Mutating an antibody Fv against a bacterial YCII-related domain-containing protein

Target sequence: MYILLLTYTAPLEAVDAELEAHKVWVGEHFATGAFVLAGRRVPRSGGFILATGLAREALDRIIAADPFVTAGVAVYDVYEVAPTKAADALKGLLPAD

Starting Fv: VH: QVQLVQSGAEVKKPGSSVKVSCKASGGNANIRAISWVRQAPGQGLEWMGWIFSRASLTNYAQKFQGRVIITADESSNTAYMELNSLKSEDTAVYYCAKGVSLRVVSSGGSSTNVLGIWGQGTMVTVSS VL: DIVLTQTPLSLPVSLGDQASISCRSSQSLLDSDGNTNLHWYLQKPGQSPKLLIYKVSNRFSGVPDRFSGSGSGTDFTLKISRVEAEDLGVYFCSQDTKNAIYTFGAGTKLELK

Predicted complex (target, then binder):
């Protein structure tokens, strides 16, 4: 499992101009199950994504195709994590026995 | 690989204008964010400005404000830099440049976008 | 406005020497997010600038490990442990802001004695 931390590197006007394409990209990876949670950072400086079920190389290709990345308005930091505990609604994110 | 290919060298008279083109090609090439940097002969690099084309947002260095116009045409993957009211001091090589997203693998480092893709440069000579 | 001052402006060397190039900023480059966006470029004669080091100490892809960067705050250094002929050219430090506004040093020419 990966925590993706997205940080804006351009004025918010430039980020907002890419937002619609970014949302389409996010939706595609939710539909496949690769993304399982996403949101905006508070205060507004970027976002986060929880990604699962893929190798790092596949994740890197997905990230490289993010319209925010291709437009040069944001960058990602990637943290690999191993979940050990989850609330009942999220138990499916835990490793199988 | 993304490549930036610029228009050819130009010789101009003082008081005229020049328009340099920068075409992006290869890979996922785009001109959605392009910076322009110049270098006078034997001198350092000088940032002129940038464009975020989808936002129609430009930012120019104060030195060039009022004389420089940066534009982009997404349909042709081409950005342009126009410099007006040319002076002999504007004799320089003009570069377009594009950011690359670079990762820092350590938990203490943050990823960045830095000018890593540069055009070949366009020599503009302003002489009487 | 941030000013980057490089020293020396010219650095004569013999092949195999260690070289050290300084970049000093007029104000701290440590931003409120803890980032230091100080980068190094090499420009060989007749070529466009090429990225060497980003964020103080990170080598760009394909850059040999004889290149290293260090520093913090206002004082930064690029070192070349053993100069090779392909390393000759002009070295620039640069910095950028959150709004992608760039500043460059005047350059240091690495040349043979």
């Amino acid at each position: 499992m990966y925590i993706l931390l997205l940080t804006y590197t351009a004025p918010l006007e430039a980020v907002d101009a890419e937002l619609e394409a970014h949302k389409v990209w996010v939706g595609e990876h939710f539909a496949t199950g690769a993304f399982v949670l996403a949101g905006r950072r508070v205060p507004r400086s970027g976002g986060f994504i929880l990604a699962t079920g893929l190798a790092r190389e596949a994740l890197d290709r997905i990230i490289a195709a993010d319209p925010f990345v291709t437009a040069g308005v944001a960058v990602y930091d990637v943290y690999e994590v191993a979940p050990t505990k989850a609330a009942d609604a999220l138990k499916g994110l835990l490793p199988a026995d | 690989q993304v490549q930036l290919v610029q228009s050819g060298a130009e010789v101009k008279k003082p008081g005229s204008s020049v328009k340099v083109s920068c075409k992006a090609s290869g890979g996922n090439a785009n001109i959605r964010a392009i910076s322009w940097v110049r270098q006078a002969p034997g001198q350092g690099l000088e940032w002129m400005g940038w464009i975020f084309s989808r936002a129609s947002l430009t930012n120019y260095a104060q030195k060039f404000q009022g004389r420089v116009i940066i534009t982009a045409d997404e349909s042709s993957n081409t950005a342009y830099m126009e410099l007006n009211s040319l002076k002999s001091e504007d004799t320089a090589v003009y570069y377009c440049a594009k950011g690359v997203s670079l990762r820092v693998v350590s938990s203490g480092g943050s990823s960045t976008n830095v000018l890593g893709i540069w055009g070949q440069g366009t020599m503009v000579t302003v002489s009487s | 406005d941030i000013v980057l001052t490089q020293t020396p402006l010219s650095l004569p060397v013999s092949l195999g020497d260690q070289a050290s190039i300084s970049c000093r900023s007029s104000q701290s480059l440590l931003d409120s997010d803890g980032n230091t966006n100080l980068h190094w470029y090499l420009q060989k004669p007749g070529q466009s600038p090429k990225l060497l080091i980003y964020k103080v100490s990170n080598r760009f892809s394909g850059v040999p490990d004889r290149f290293s960067g260090s520093g913090s705050g206002t004082d930064f250094t690029l070192k070349i442990s053993r100069v090779e002929a392909e390393d000759l050219g002009v070295y620039f430090c640069s910095q950028d802001t959150k709004n992608a506004i760039y500043t460059f040093g005047a350059g240091t020419k690495l040349e043979l004695k």

The site combined target helices (including E13, A14, E18, D60, T70 and A71), strands (including V75 to D77) and loops (T9 to P11, G72 and V73). Binder residues are labeled heavy or light and numbered sequentially along each chain. All structures and binding effects were computed, and none has been tested experimentally.

Candidate 1. Heavy F52->Y, S107->G and S110->L sent computed binding sharply down from the starting design. Heavy F52 in CDR-H2 had rested against target A10, P11, A14 and V73, a nonpolar patch that may not welcome tyrosine's hydroxyl. The CDR-H3 serines had only grazed the target. No reliable pose emerged, so the new contacts were unknown.

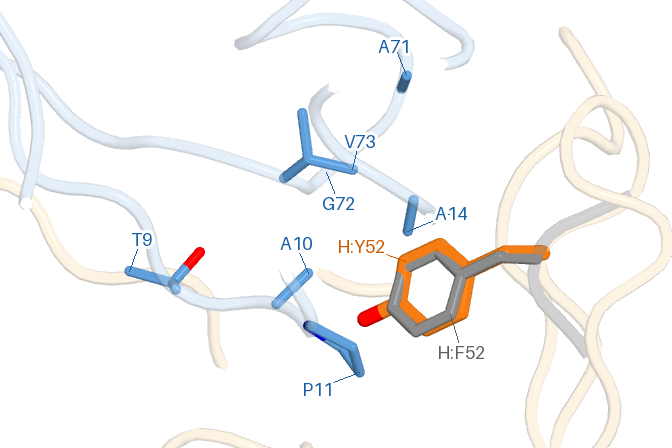
Heavy F52->Y near target P11, A14 and V73, with the old side chain gray, the new one orange and target residues blue. These views use one predicted model apiece and draw its polar contacts as dashes; the text counts only contacts that most of the models share.

Candidate 2. With heavy F52->H, R103->S and S111->L, computed binding went far down. In CDR-H3, heavy R103 had formed a salt bridge with target D60, and heavy S111 had hydrogen-bonded to target D77 and the Y76 backbone. The replacements lacked that charge and hydroxyl, while histidine made the ring at heavy 52 more polar. The placement was too uncertain to separate these effects.

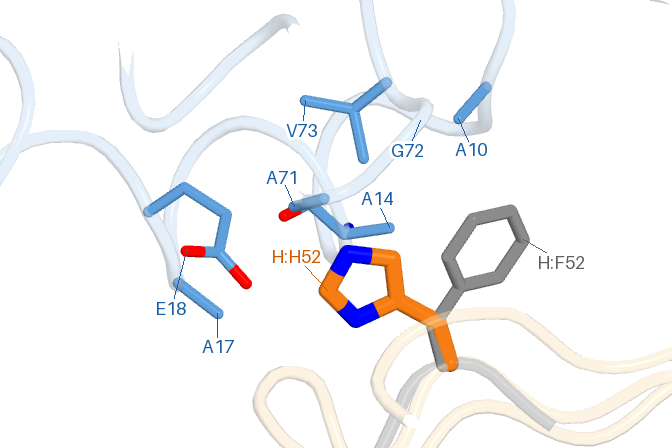
Heavy F52->H, overlaid on the earlier pose, near target A10, A14 and V73.

Candidate 3. Heavy A33->P, S107->G and N113->S brought a large drop in computed binding. Heavy A33 in CDR-H1 had brushed target A71, and heavy N113 in CDR-H3 had leaned on target T9. Proline and glycine could have altered the loop shapes, but there was no dependable pose to check this against.

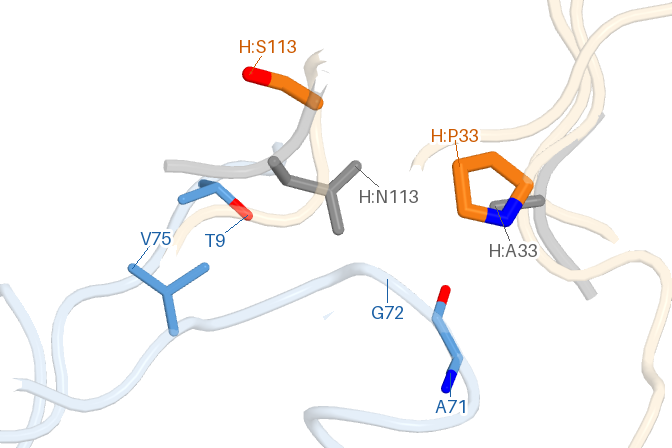
Heavy N113->S and A33->P, overlaid on the earlier pose, near target T9 and A71.

Candidate 4. After heavy R32->S, A55->P and S111->R, computed binding fell steeply. Heavy R32 in CDR-H1 had paired with target E18 and hydrogen-bonded to target T70, while heavy A55 had skimmed the helix around target A14. The complex was unresolved, though arginine at heavy 111 may have been too long for serine's place beside the target strand.

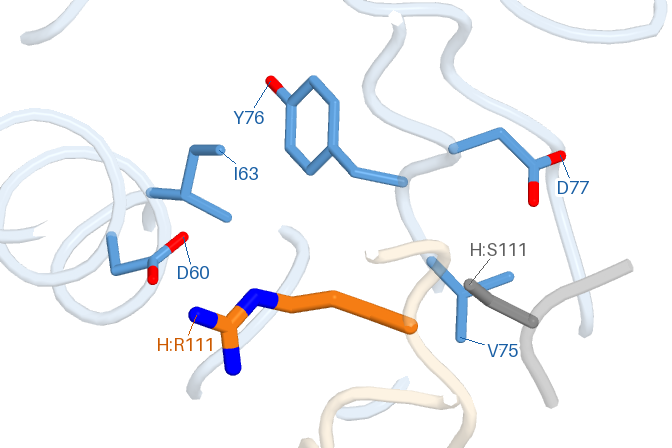
Heavy S111->R near target V75, Y76 and D77.

Candidate 5. Heavy R32->F, L57->G and S101->I took computed binding far down. Glycine removed the CDR-H2 side chain that had covered target P11 and E13. Phenylalanine could not pair with target E18, and isoleucine added bulk where heavy S101 had lightly met target V69 and V75. Without a trustworthy pose, the cause stayed open.

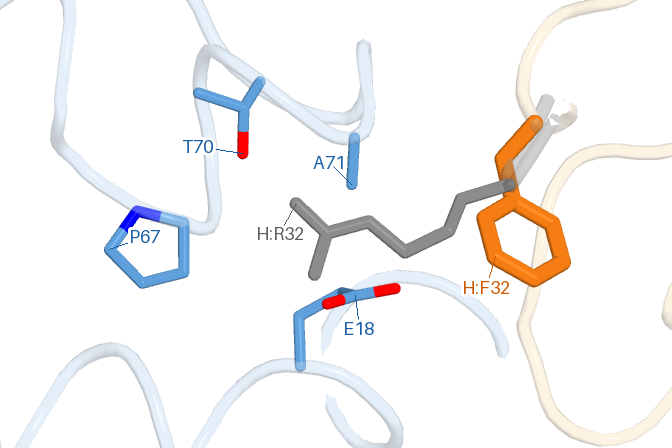
Heavy R32->F, overlaid on the earlier pose, near target E18, T70 and A71.

Candidate 6. The pair heavy R32->L and S110->Y lowered computed binding greatly. Leucine offered no polar group to target E18 or T70, and tyrosine put a large ring where heavy S110 had just reached target D77. The model could not place the Fv reliably, and neither mutation could be singled out.

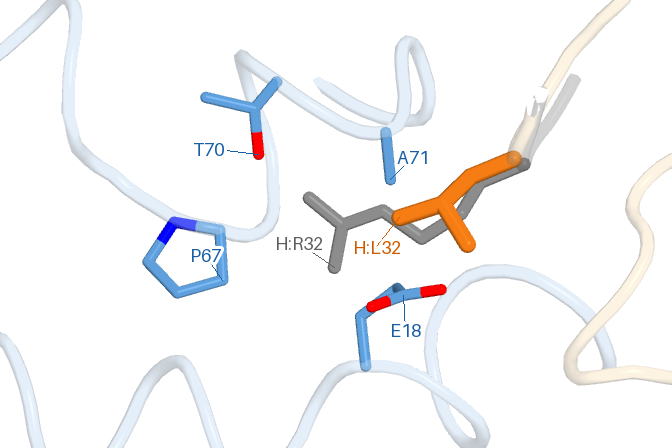
Heavy R32->L near target E18, T70 and A71.

Candidate 7. For heavy N30->I, A33->E and S111->E, computed binding went down sharply. Isoleucine could not reproduce the side-chain hydrogen bonding available to heavy N30, which had bonded to the target T70 backbone. Glutamate at heavy 111 may have fitted poorly beside the acidic target D77, although the pose was unsettled.

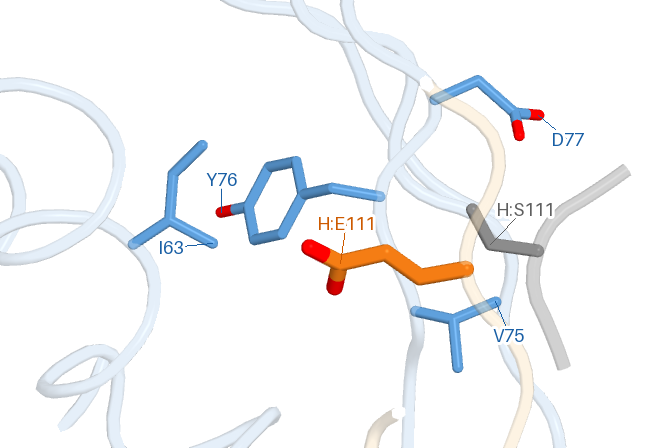
Heavy S111->E near target V75, Y76 and D77.

Candidate 8. Heavy F52->N, S111->F and T112->M produced a steep fall in computed binding. They took the ring away from the nonpolar patch at target P11 and enlarged the CDR-H3 residues beside target V75. Either change could have disturbed the fit, but no credible pose showed how.

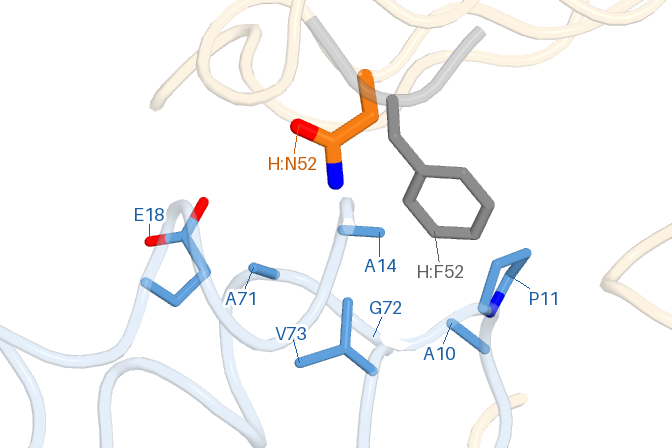
Heavy F52->N near target P11, A14 and V73.

Candidate 9. Heavy R32->E and S107->T, with light K98->Q, drove computed binding far down. The charge at heavy 32 was reversed next to target E18, possibly causing repulsion. Heavy S107 had been marginal at target Y79, as had light K98 in CDR-L3 at target T9 and A10. The new arrangement could not be established.

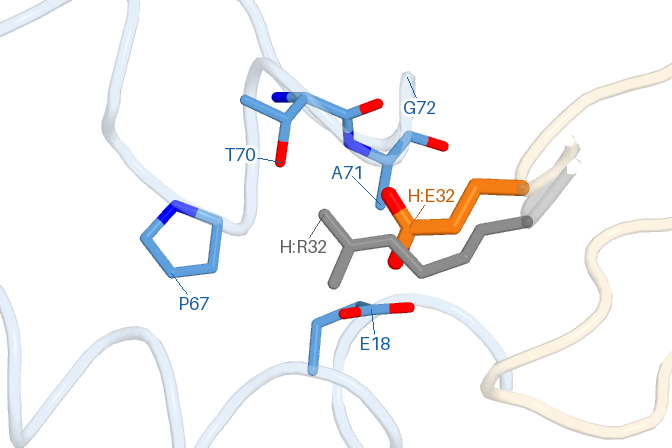
Heavy R32->E, overlaid on the earlier pose, near target E18, T70 and A71.

Candidate 10. With heavy R54->Y and G109->A, plus light N99->A, computed binding dropped heavily. Heavy R54 in CDR-H2 had made a salt bridge with target E18, which neutral tyrosine could not replace. Heavy G109 and light N99 had only grazed target D77 and P11, respectively. The pose was unreliable, and the starting Fv remained the best design so far.

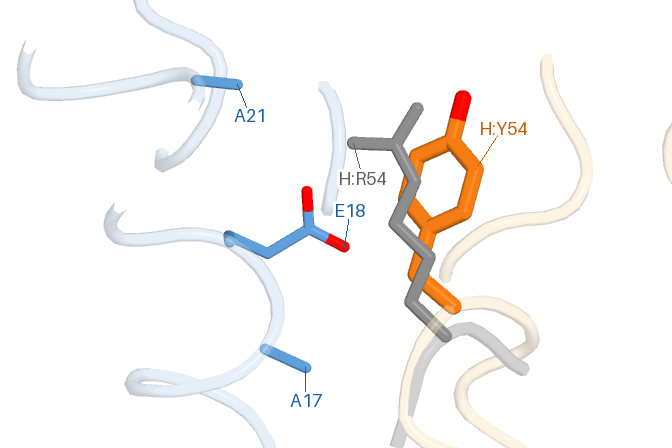
Heavy R54->Y, overlaid on the earlier pose, near target A17 and E18.

Candidate 11. Heavy N30->H and R32->G, with light N99->W, sent computed binding up. Heavy H30 lay against target T70 and A71, hydrogen-bonding to T70 and the A71 backbone. Light W99 covered target T9, A10 and P11 and bonded to the T9 backbone, its broad ring plausibly suiting that loop. Heavy G32 gave up the contacts with target E18 and T70, so the arginine was dispensable in this combination.

The pose shifted, letting heavy N28 reach target A64 and A65 and heavy A33 bond backbone to backbone with target A71. Contacts from heavy W50 to target P11, heavy R103 to target D60 and heavy S111 to target Y76 were lost. Glycine may have allowed the move, but its effect was not isolated. This became the best design so far.

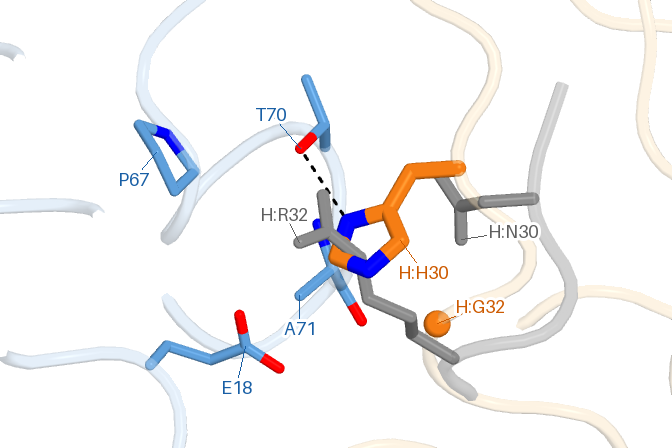
Heavy N30->H and R32->G near target E18, T70 and A71.

Candidate 12. Adding heavy G99->R and light D96->E raised computed binding. Heavy G99 in CDR-H3 had scarcely met target G72, whereas arginine reached far enough to hydrogen-bond to the backbones of target T9 and G72. Light 96 had no steady contact before or after, making arginine the likelier contributor. Both mutations were carried forward.

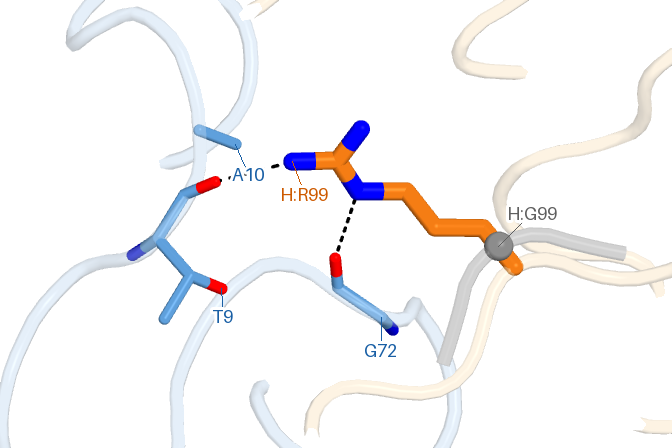
Heavy G99->R near target T9, A10 and G72.

Candidate 13. Heavy R54->T, G109->K and N113->L brought computed binding down from candidate 12. Heavy T54 still touched target A17 and E18, but a hydrogen bond replaced the salt bridge. Heavy L113 gained packing against target T9, G72 and V75, and heavy K109 brushed target D77 and Y79. The added packing apparently did not offset the lost charge pair and the loss of CDR-H1 bonds to target A64 and A71.

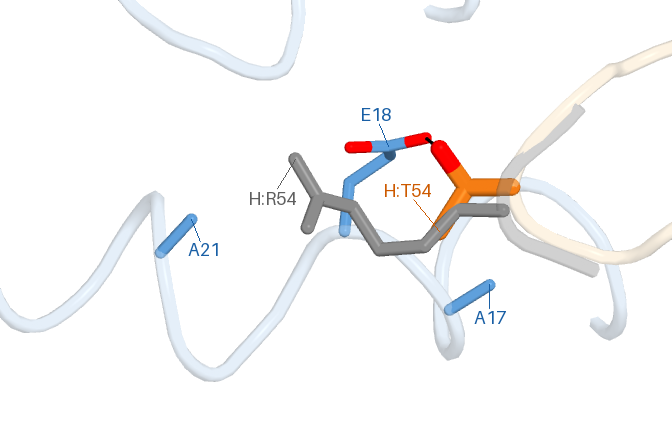
Heavy R54->T near target A17 and E18.

Candidate 14. With heavy S101->N and R103->Y, plus light W99->D, computed binding went down. Light D99 had no steady contact, giving up tryptophan's cover of target T9 to P11. The pose shifted, and heavy N101 sat against target V69 and V75 without serine's bond to T9. Heavy Y103 bonded to target D60 and touched I63 and V78, replacing arginine's salt bridge, which by then was with target D77. The missing tryptophan was a plausible cause, and candidate 12 stayed ahead.

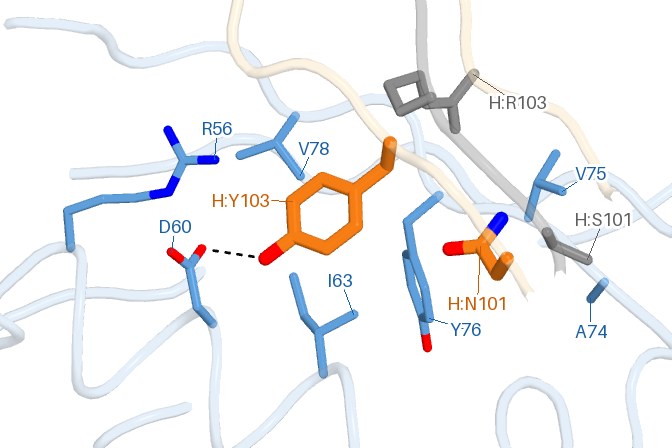
Heavy R103->Y and S101->N, with the old binder overlaid on the new pose, near target D60, I63 and V75.

Candidate 15. Heavy N28->R, R99->D and L102->V cut computed binding sharply. Heavy R28 still touched target A65 but lost the bond to the A64 backbone. Heavy D99 lost the backbone bonds to target T9 and G72, probably because aspartate is short and cannot donate to carbonyls. Heavy V102 gave up only a faint contact with target V75. Renewed bonding from heavy S111 to the target strand did not compensate.

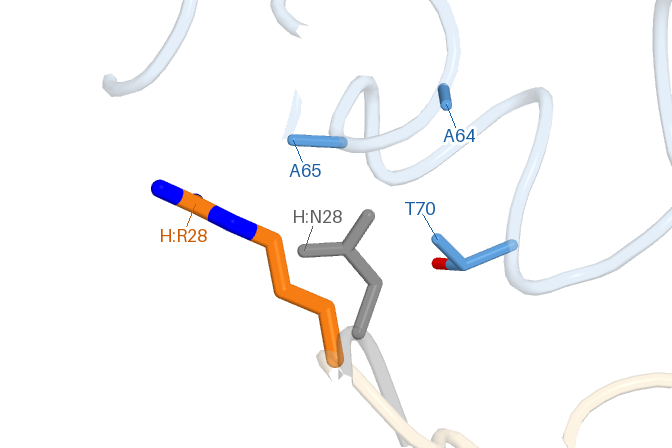
Heavy N28->R near target A64, A65 and T70.

Candidate 16. Heavy N28->P, R99->K and G109->I moved computed binding down from candidate 12. Heavy K99 preserved the backbone bonds to target T9 and G72, consistent with a long donor suiting that position. Heavy P28 lost its hold on target A64 and A65, which may explain the decline, while heavy I109 merely grazed target D77.

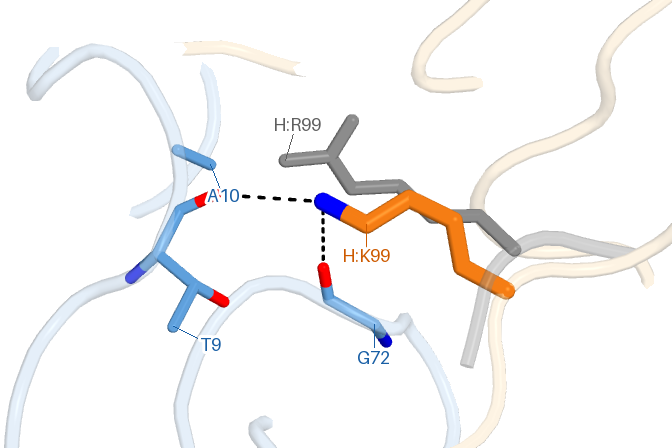
Heavy R99->K near target T9, A10 and G72.

Candidate 17. After heavy H30->G, G109->N and S111->I, computed binding went far down. Heavy G30 kept none of histidine's packing or bonding at target T70 and A71, a likely source of the loss. Heavy I111 gained packing against target T7, T9 and V75, and heavy N109 skimmed target Y79, but candidate 12 remained the best design so far.

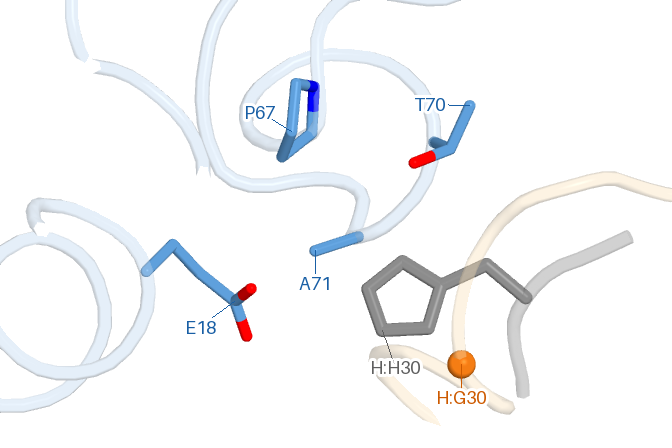
Heavy H30->G near target T70 and A71.

Candidate 18. Heavy S101->A and T112->V, with light K98->R, took computed binding up. Heavy A101 surrendered serine's bond to target T9 and lightly touched target V69, A74 and V75. Heavy V112 brushed target V75, and light 98 remained without steady contact. Elsewhere, heavy A55 settled against target A14 and heavy R99 against target T9, while heavy R103 left target D77. Nonpolar side chains may have suited the surface around target V75, but these contacts did not clearly explain the gain. The mutations were kept.

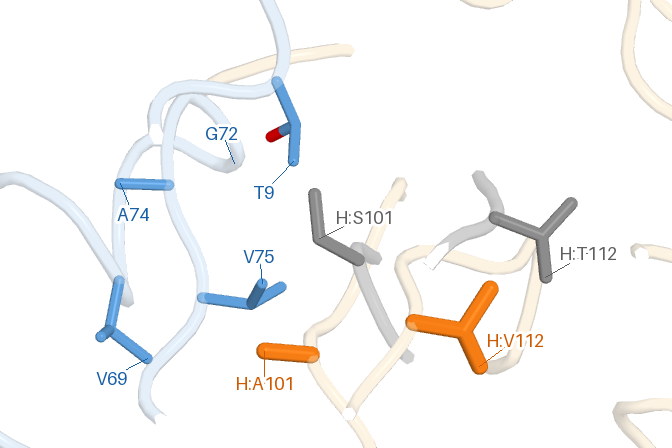
Heavy S101->A and T112->V near target V69, A74 and V75.

Candidate 18 was the best design overall, with a confidently modeled interface and computed binding far above the start. It carried heavy N30->H, R32->G, G99->R, S101->A and T112->V, and light D96->E, K98->R and N99->W.

Final Fv: VH: QVQLVQSGAEVKKPGSSVKVSCKASGGNAHIGAISWVRQAPGQGLEWMGWIFSRASLTNYAQKFQGRVIITADESSNTAYMELNSLKSEDTAVYYCAKRVALRVVSSGGSSVNVLGIWGQGTMVTVSS VL: DIVLTQTPLSLPVSLGDQASISCRSSQSLLDSDGNTNLHWYLQKPGQSPKLLIYKVSNRFSGVPDRFSGSGSGTDFTLKISRVEAEDLGVYFCSQETRWAIYTFGAGTKLELK

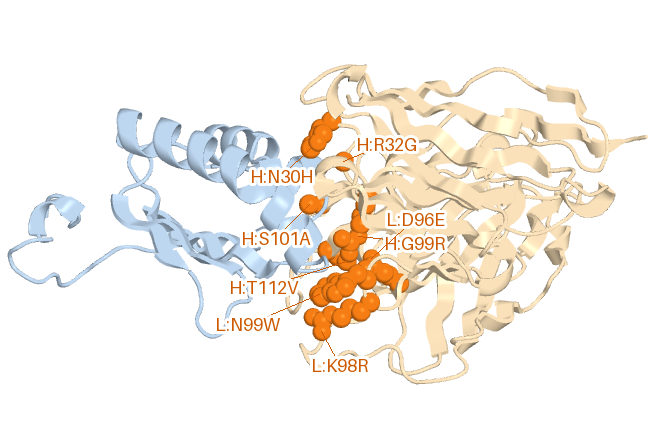
The final complex, with the target pale blue, the binder pale orange and side chains that differ from the start as orange spheres.

For this target, the predictions favored broad rings over the patch around target P11, supplied by heavy F52 and light W99 with support from heavy L57. They also favored hydrogen bonds to exposed target backbone: heavy N28 to A64, heavy H30 to T70 and A71, heavy A33 to A71, and a long donor, heavy R99, to T9 and G72. Heavy R54 paired with target E18, and heavy R103 finally paired with target D60 despite the nearby positive target R56. Beside the target strand from V75 to D77, the favored residues were small: alanine at heavy 101 and a hydrogen-bonding serine at heavy 111.

The predictions disfavored more polar replacements for heavy F52, larger residues at heavy 101 or 111, neutral residues at heavy 54, aspartate at heavy or light 99, and loss of the polar side-chain bonds at heavy 28 and 30. At heavy 32, glycine was the only replacement found in an improved design. Because mutations always came in groups, each of these preferences remained an inference.